Designing a nanobody against a RelE/ParE family toxin

The target is a type II toxin-antitoxin system toxin of the RelE/ParE family, from an unclassified Candidatus Altiarchaeales organism, and the sequence may be one domain of it. The site spans its N-terminal strand and neighboring helices.

Target sequence: MFTIIPGPGAKKFLKNLNKKIRERILNKIRGLSENPRPIGSIKVVGEKDTYRIRIGDYRVLYEIYYDREIILVAKIDRRDRIYG

Starting nanobody: QVQLQESGGGLVQPGGSLRLSCTASESLWNLYAMGWYRQISGKERELVARIKWASGSTDYSDSVKGRFTITRDNTKNTVYLQMNSLKRGDTAVYYCNAQITEYGRKQDIWGQGTQVTVSS

Predicted structure:
């Protein structure tokens, strides 16, 4: 079982969201503890054990440290949609 | 510091129902599960029901299966225990529990307990 460690930028990003959206994203992150590579996770090319998942309009970038059983949540951002 | 606030206990007749609720004071990144344990007078604290927070998977003691239902509201950091068909043997102090994962270990956070008394 992996320990979830929030990076400071990821922590700050979630803190600035409304509670409903924050909890939805956070609950997906919590699931990584038992399943670090869920269906839909995408490996980041060129980075060791680094993955990305999507929750609605948001993306979570995380790194898996198998030897320490740690998942570092490195970044969370919003997928922008360009309207014009 | 995380605290668990319980409510919903009380006195009820056999065959009756109660609904317990428990709210965590803040969002926890490493929250694994929430649920209830109970302590019947003169006995050790025992699991009643537990729900894994990410998946919604539930676990019940055999003594309550079919009578108790645990549910959650992720957006309110709240877990609920619907207790139906209550028996005198269900009389106990019910403690909310939150399990967190820290450095490969599960650790427990406990509520203050709420008394449930089943008596005619």
């Amino acid at each position: 079982m992996f320990t979830i460690i929030p990076g400071p930028g990821a922590k700050k990003f979630l803190k600035n969201l409304n509670k409903k959206i924050r909890e939805r994203i956070l609950n997906k992150i919590r699931g990584l503890s038992e399943n670090p590579r869920p269906i839909g996770s995408i490996k980041v090319v060129g980075e060791k054990d680094t993955y990305r998942i999507r929750i609605g309009d948001y993306r979570v970038l995380y790194e898996i440290y198998y030897d320490r059983e740690i998942i570092l949540v490195a970044k969370i951002d919003r997928r922008d949609r360009i309207y014009g | 510091q995380v605290q668990l606030q319980e409510s919903g206990g009380g006195l009820v007749q056999p065959g009756g129902s109660l609904r317990l609720s428990c709210t965590a004071s803040e969002s926890l990144w490493n929250l694994y599960a929430m649920g209830w344990y109970r302590q019947i007078s003169g006995k050790e604290r025992e699991l009643v029901a537990r729900i894994k927070w990410a998946s919604g998977s539930t676990d019940y003691s055999d003594s309550v299966k079919g009578r108790f239902t645990i549910t959650r509201d992720n957006t309110k950091n709240t877990v609920y225990l619907q207790m139906n068909s209550l028996k005198r043997g269900d009389t106990a102090v019910y403690y909310c529990n939150a399990q967190i994962t820290e450095y490969g270990r599960k650790q427990d956070i406990w509520g203050q307990g709420t008394q449930v008394t089943v008596s005619s």

Residues are numbered sequentially along each chain, not by an antibody scheme, and all mutations are in the binder. Every structure here is a model, and every effect on binding is a prediction drawn from those models. Each step modifies the current lead, initially the starting nanobody.

What does L28->R + A54->K do? The variant is predicted to bind much more weakly, and no reliable pose emerges. In the lead, L28 in CDR1 hydrogen-bonds to target R30 through its backbone, while A54 in CDR2 rests against R30 and makes a backbone hydrogen bond to target N27. Two new positive charges near an arginine may be repelled.

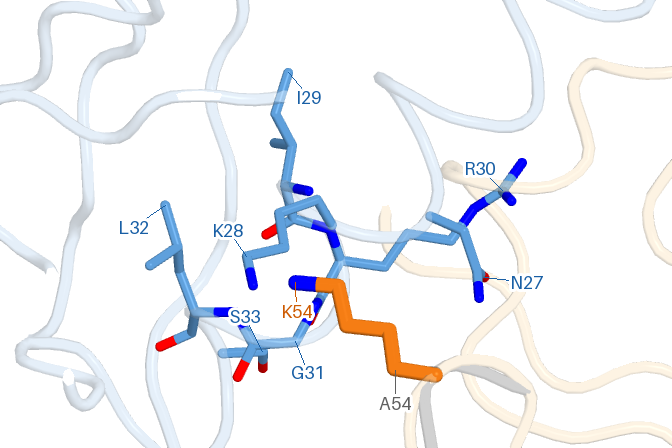
A54->K laid onto the lead's pose near target N27 and R30, with the old side chain gray, the new one orange and target residues blue. These views use one predicted model apiece and draw its polar contacts as dashes; some don't hold up in repeat predictions, and the text doesn't count them.

How does W29->E + Y103->T fare? Predicted binding is much weaker, with no dependable pose. Binder W29 sits among target I4, P6, A10, K11, L14, L26, I29 and V73, a mostly hydrophobic pocket that probably suits glutamate poorly. Y103 in CDR3, whose backbone bonds to target T3, changes too, so the blame cannot be assigned.

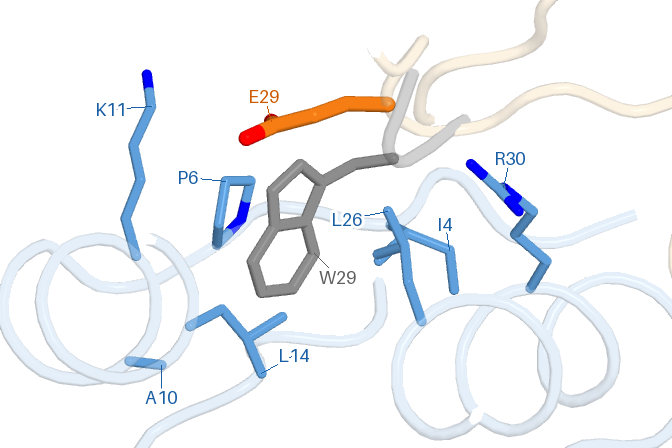
W29->E laid onto the lead's pose near target I4, P6, L14 and L26.

What about Y32->V in CDR1? Predicted binding is about the same, and the lead stays. Valine keeps the tyrosine's contact with target M1 but gives up its packing and hydrogen bond with target E34, which appear dispensable here.

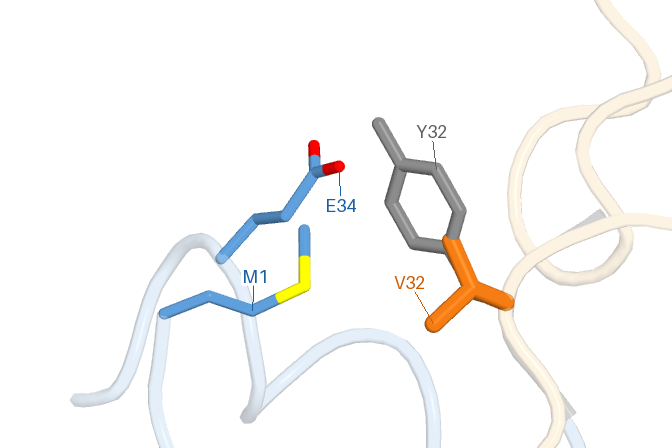
Y32->V beside target M1 and E34.

What happens with W29->F? It is predicted to bind far more weakly, and its placement becomes uncertain. Phenylalanine is still aromatic and hydrophobic, so this lone mutation suggests that the pocket needs the size or shape of tryptophan's double ring.

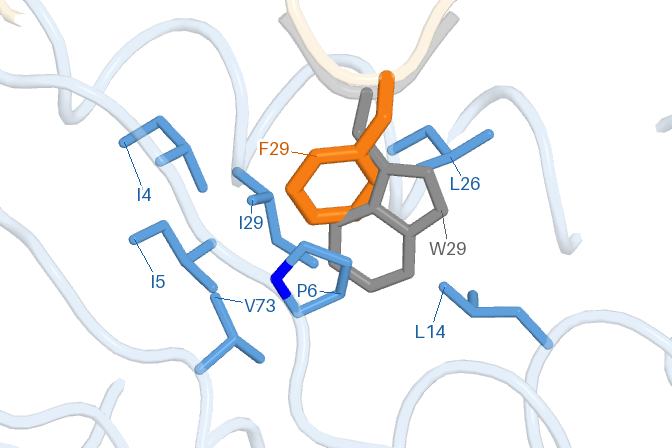
W29->F among target I4, P6, L14, L26, I29 and V73.

What follows from L28->T? This variant is predicted to bind more tightly and becomes the current lead. Threonine keeps the backbone bond to target R30, while binder N30 now packs against target I4 and hydrogen-bonds to its backbone. The smaller, branched side chain may help by adjusting how CDR1 lies.

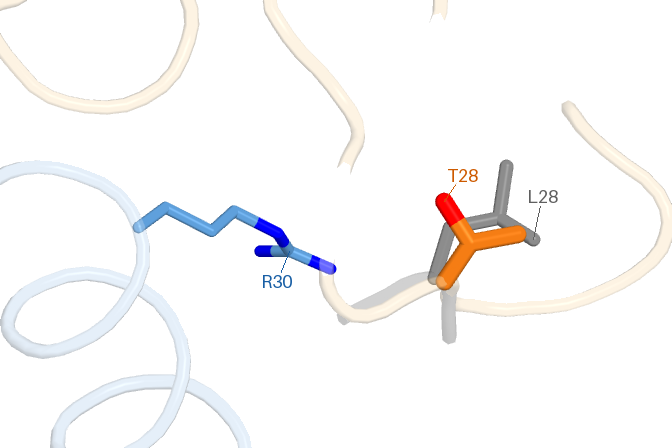
L28->T beside target R30.

How does K106->P in CDR3 turn out? The design is predicted to bind much more weakly and has no convincing pose. The lysine lies against target M1. Proline might constrain this version of the loop unfavorably, but the contacts do not settle the cause.

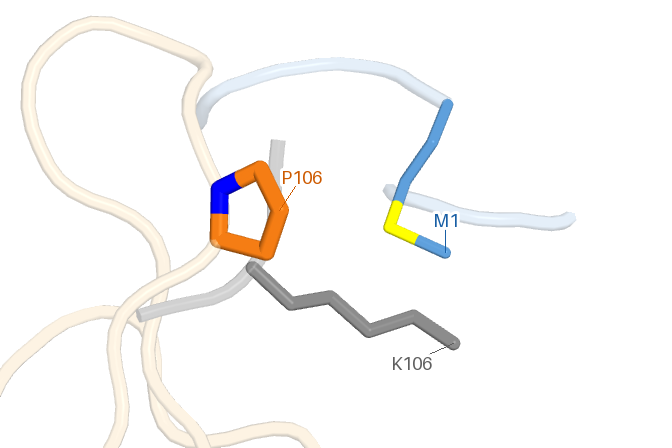
K106->P laid onto the lead's pose beside target M1.

What is the effect of S27->D + L31->F? Much weaker binding is predicted, without a trustworthy pose. In the lead's CDR1, S27 hydrogen-bonds to target E23 and R30, and L31 leans on that arginine. Aspartate could be repelled by E23, or phenylalanine could crowd R30.

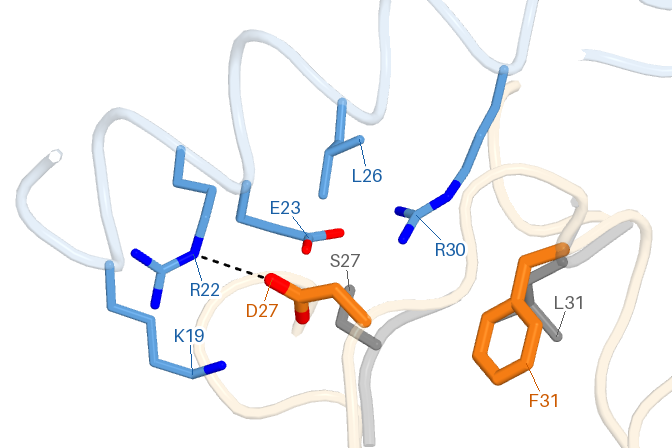
S27->D + L31->F near target E23, L26 and R30.

Where does W29->Y + G104->D lead? Again the variant is predicted to bind far more weakly and cannot be placed reliably. Tyrosine offers the pocket a smaller ring with a polar hydroxyl. G104 in CDR3 only grazes target M1, T3 and E69, but an aspartate there could bring like charges together.

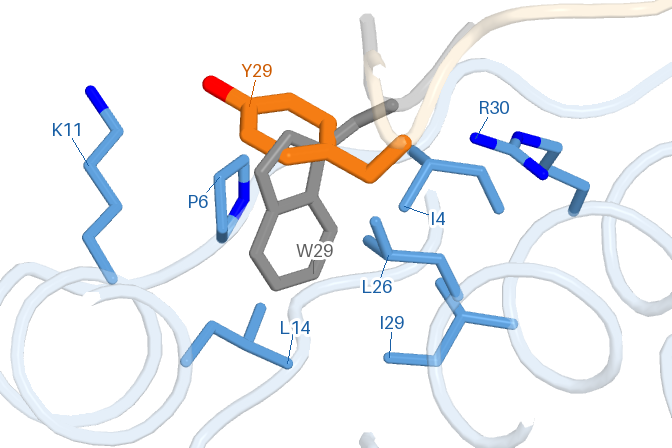
W29->Y among target I4, P6, L14, L26 and I29.

And W29->F + W53->Q? Predicted binding falls sharply, and the pose is uncertain. W53 in CDR2 covers target R30 and bonds through its backbone to target N27. Since W29->F alone already causes a large drop, this step says little about glutamine.

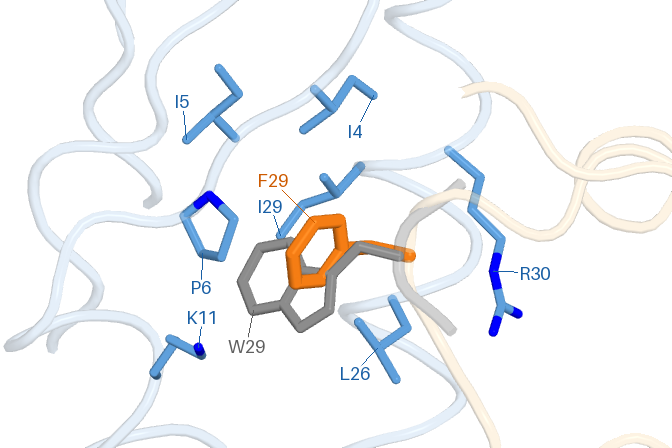
W29->F near target I4, P6, L26 and I29.

What comes of T101->G + G104->S in CDR3? The pair is predicted to bind more weakly. Glycine loses the threonine's packing against target M1, and serine only brushes target T3. Lost packing is a plausible cause, though moving a glycine may also alter the loop.

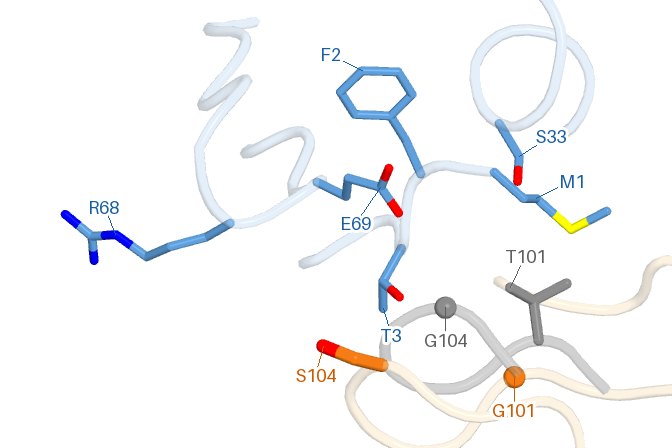
T101->G + G104->S near target M1, T3 and E69.

How does S27->F + E102->D compare? It is predicted to bind much more weakly, with no credible pose. Phenylalanine lacks the hydroxyl that serine offers target E23 and R30, and needs more room. E102 in CDR3 hardly meets target T3, so position 27 is the likelier, though unproven, cause.

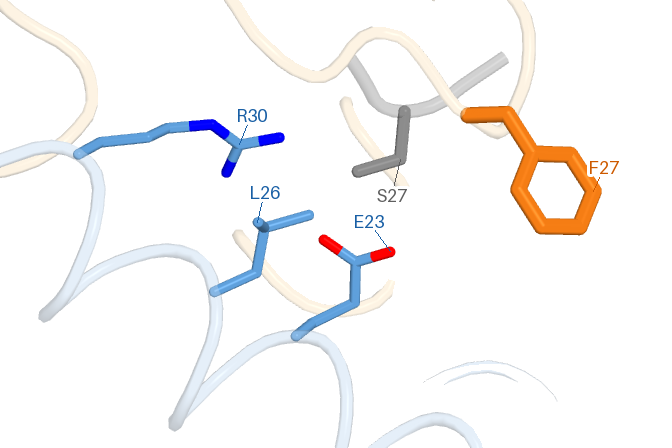
S27->F laid onto the lead's pose near target E23, L26 and R30.

What does T101->V + Q107->E bring? Tighter binding is predicted, and both mutations enter the lead. Valine, shaped like threonine but nonpolar, keeps the packing on target M1 and may suit methionine better. Position 107 has no lasting target contact before or after. Binder G104 gains a backbone bond to target T3, while binder Y103 leaves target I70. Neither mutation can be credited alone.

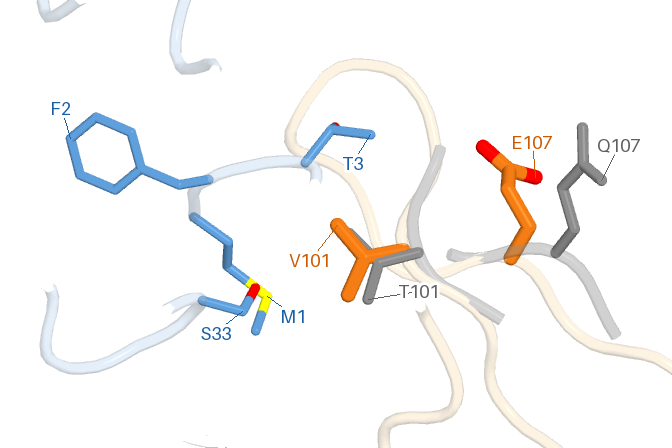
T101->V + Q107->E near target M1, F2 and T3.

What happens with K106->P + D108->N? The variant is predicted to bind more tightly and takes over as lead. Proline packs on target M1 as lysine did, position 108 still makes no stable contact, and binder G104 gains a backbone-to-backbone hydrogen bond with M1. Unlike the earlier K106->P variant, this one carries V101, E107 and N108, so proline's effect seems to depend on its neighbors in CDR3.

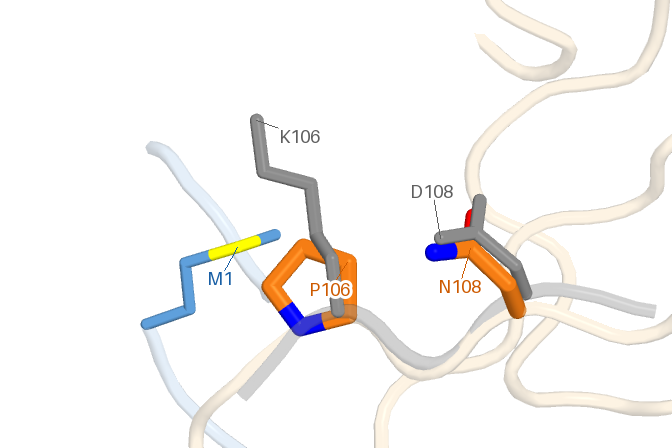
K106->P + D108->N with target M1.

What about T28->L + Y32->F? This design is predicted to bind far more weakly. Leucine retains the backbone bond to target R30, and phenylalanine still touches target M1 and E34 but loses the hydrogen bond. Binder W29 and N30 both lose contact with target I4. Because Y32->V shed the same hydrogen bond at little cost in the starting design, suspicion falls mainly on T28->L.

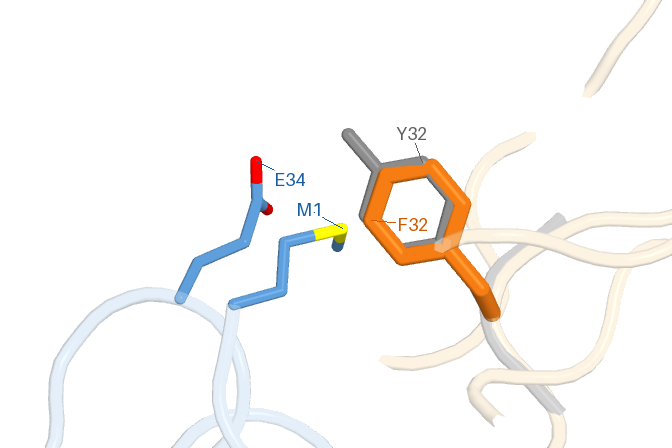
Y32->F beside target M1 and E34.

How does W29->A + L31->K do? Much weaker binding is predicted, and no dependable pose is found. Alanine would leave the hydrophobic pocket largely empty, while lysine puts a positive charge where leucine lay against target R30. Either could be costly.

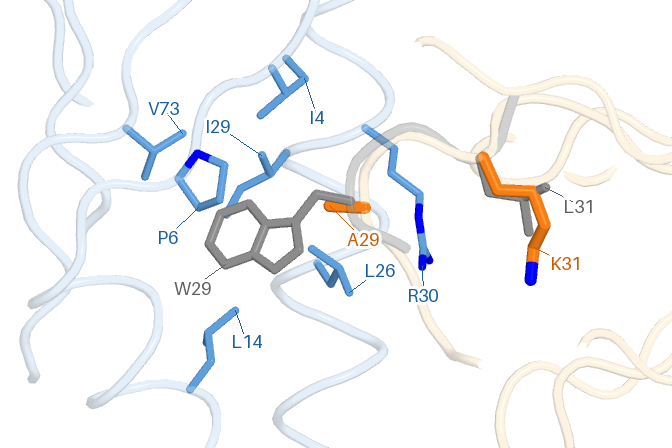
W29->A + L31->K laid onto the lead's pose near target I4, L14, L26 and R30.

What results from L31->P + Y32->K? The pair is predicted to bind much more weakly, leaving the pose unresolved. Proline replaces the leucine on target R30 and may distort CDR1. Lysine could in principle pair with target E34, but gives up the ring that meets target M1.

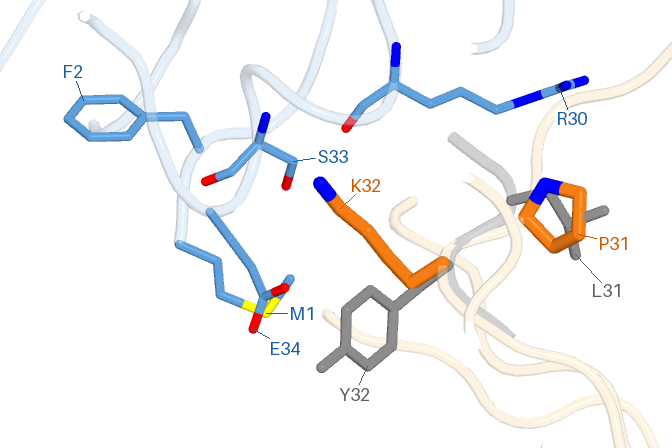
L31->P + Y32->K laid onto the lead's pose near target M1, R30 and E34.

What does K52->H + A54->L in CDR2 do? Predicted binding is far weaker, again without a reliable pose. Histidine, shorter and mostly uncharged, is unlikely to keep the lysine's salt bridge to target E34, and leucine may be too large for alanine's spot against target R30.

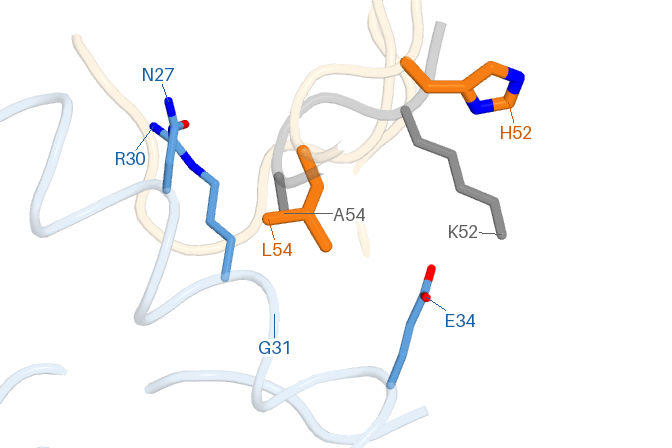
K52->H + A54->L near target N27, R30 and E34.

The best design overall carries L28->T + T101->V + K106->P + Q107->E + D108->N. It is predicted to bind much more tightly than the start, with a confidently modelled interface.

Final nanobody: QVQLQESGGGLVQPGGSLRLSCTASESTWNLYAMGWYRQISGKERELVARIKWASGSTDYSDSVKGRFTITRDNTKNTVYLQMNSLKRGDTAVYYCNAQIVEYGRPENIWGQGTQVTVSS

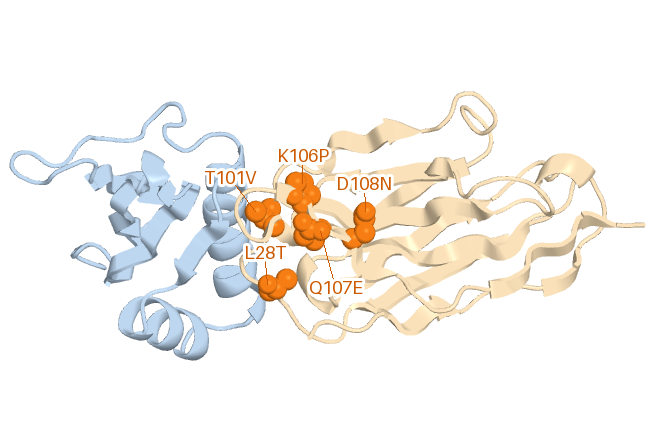
The final complex, with the target pale blue, the binder pale orange and side chains that differ from the start as orange spheres.

For this target, the predictions favor tryptophan at binder position 29, filling the pocket lined by target I4, P6, A10, L14, L26, I29 and V73. Even another aromatic ring fares poorly. They prefer threonine to leucine at 28, alongside binder N30 reaching the backbone of target I4.

Around target R30, the favored binder keeps a small hydrogen-bonding S27, nonpolar L31 and W53, and a small A54, with K52 pairing with target E34. Added charge or bulk near R30 looks best avoided, although that evidence comes from paired mutations. Binder position 32 tolerates valine in the starting design.

At the target's N-terminus, the predictions favor nonpolar packing on M1 from binder V101 and P106, with binder Y103 and G104 supplying backbone hydrogen bonds along target M1 and T3. Proline at 106 is favored only in the loop that also carries V101, E107 and N108.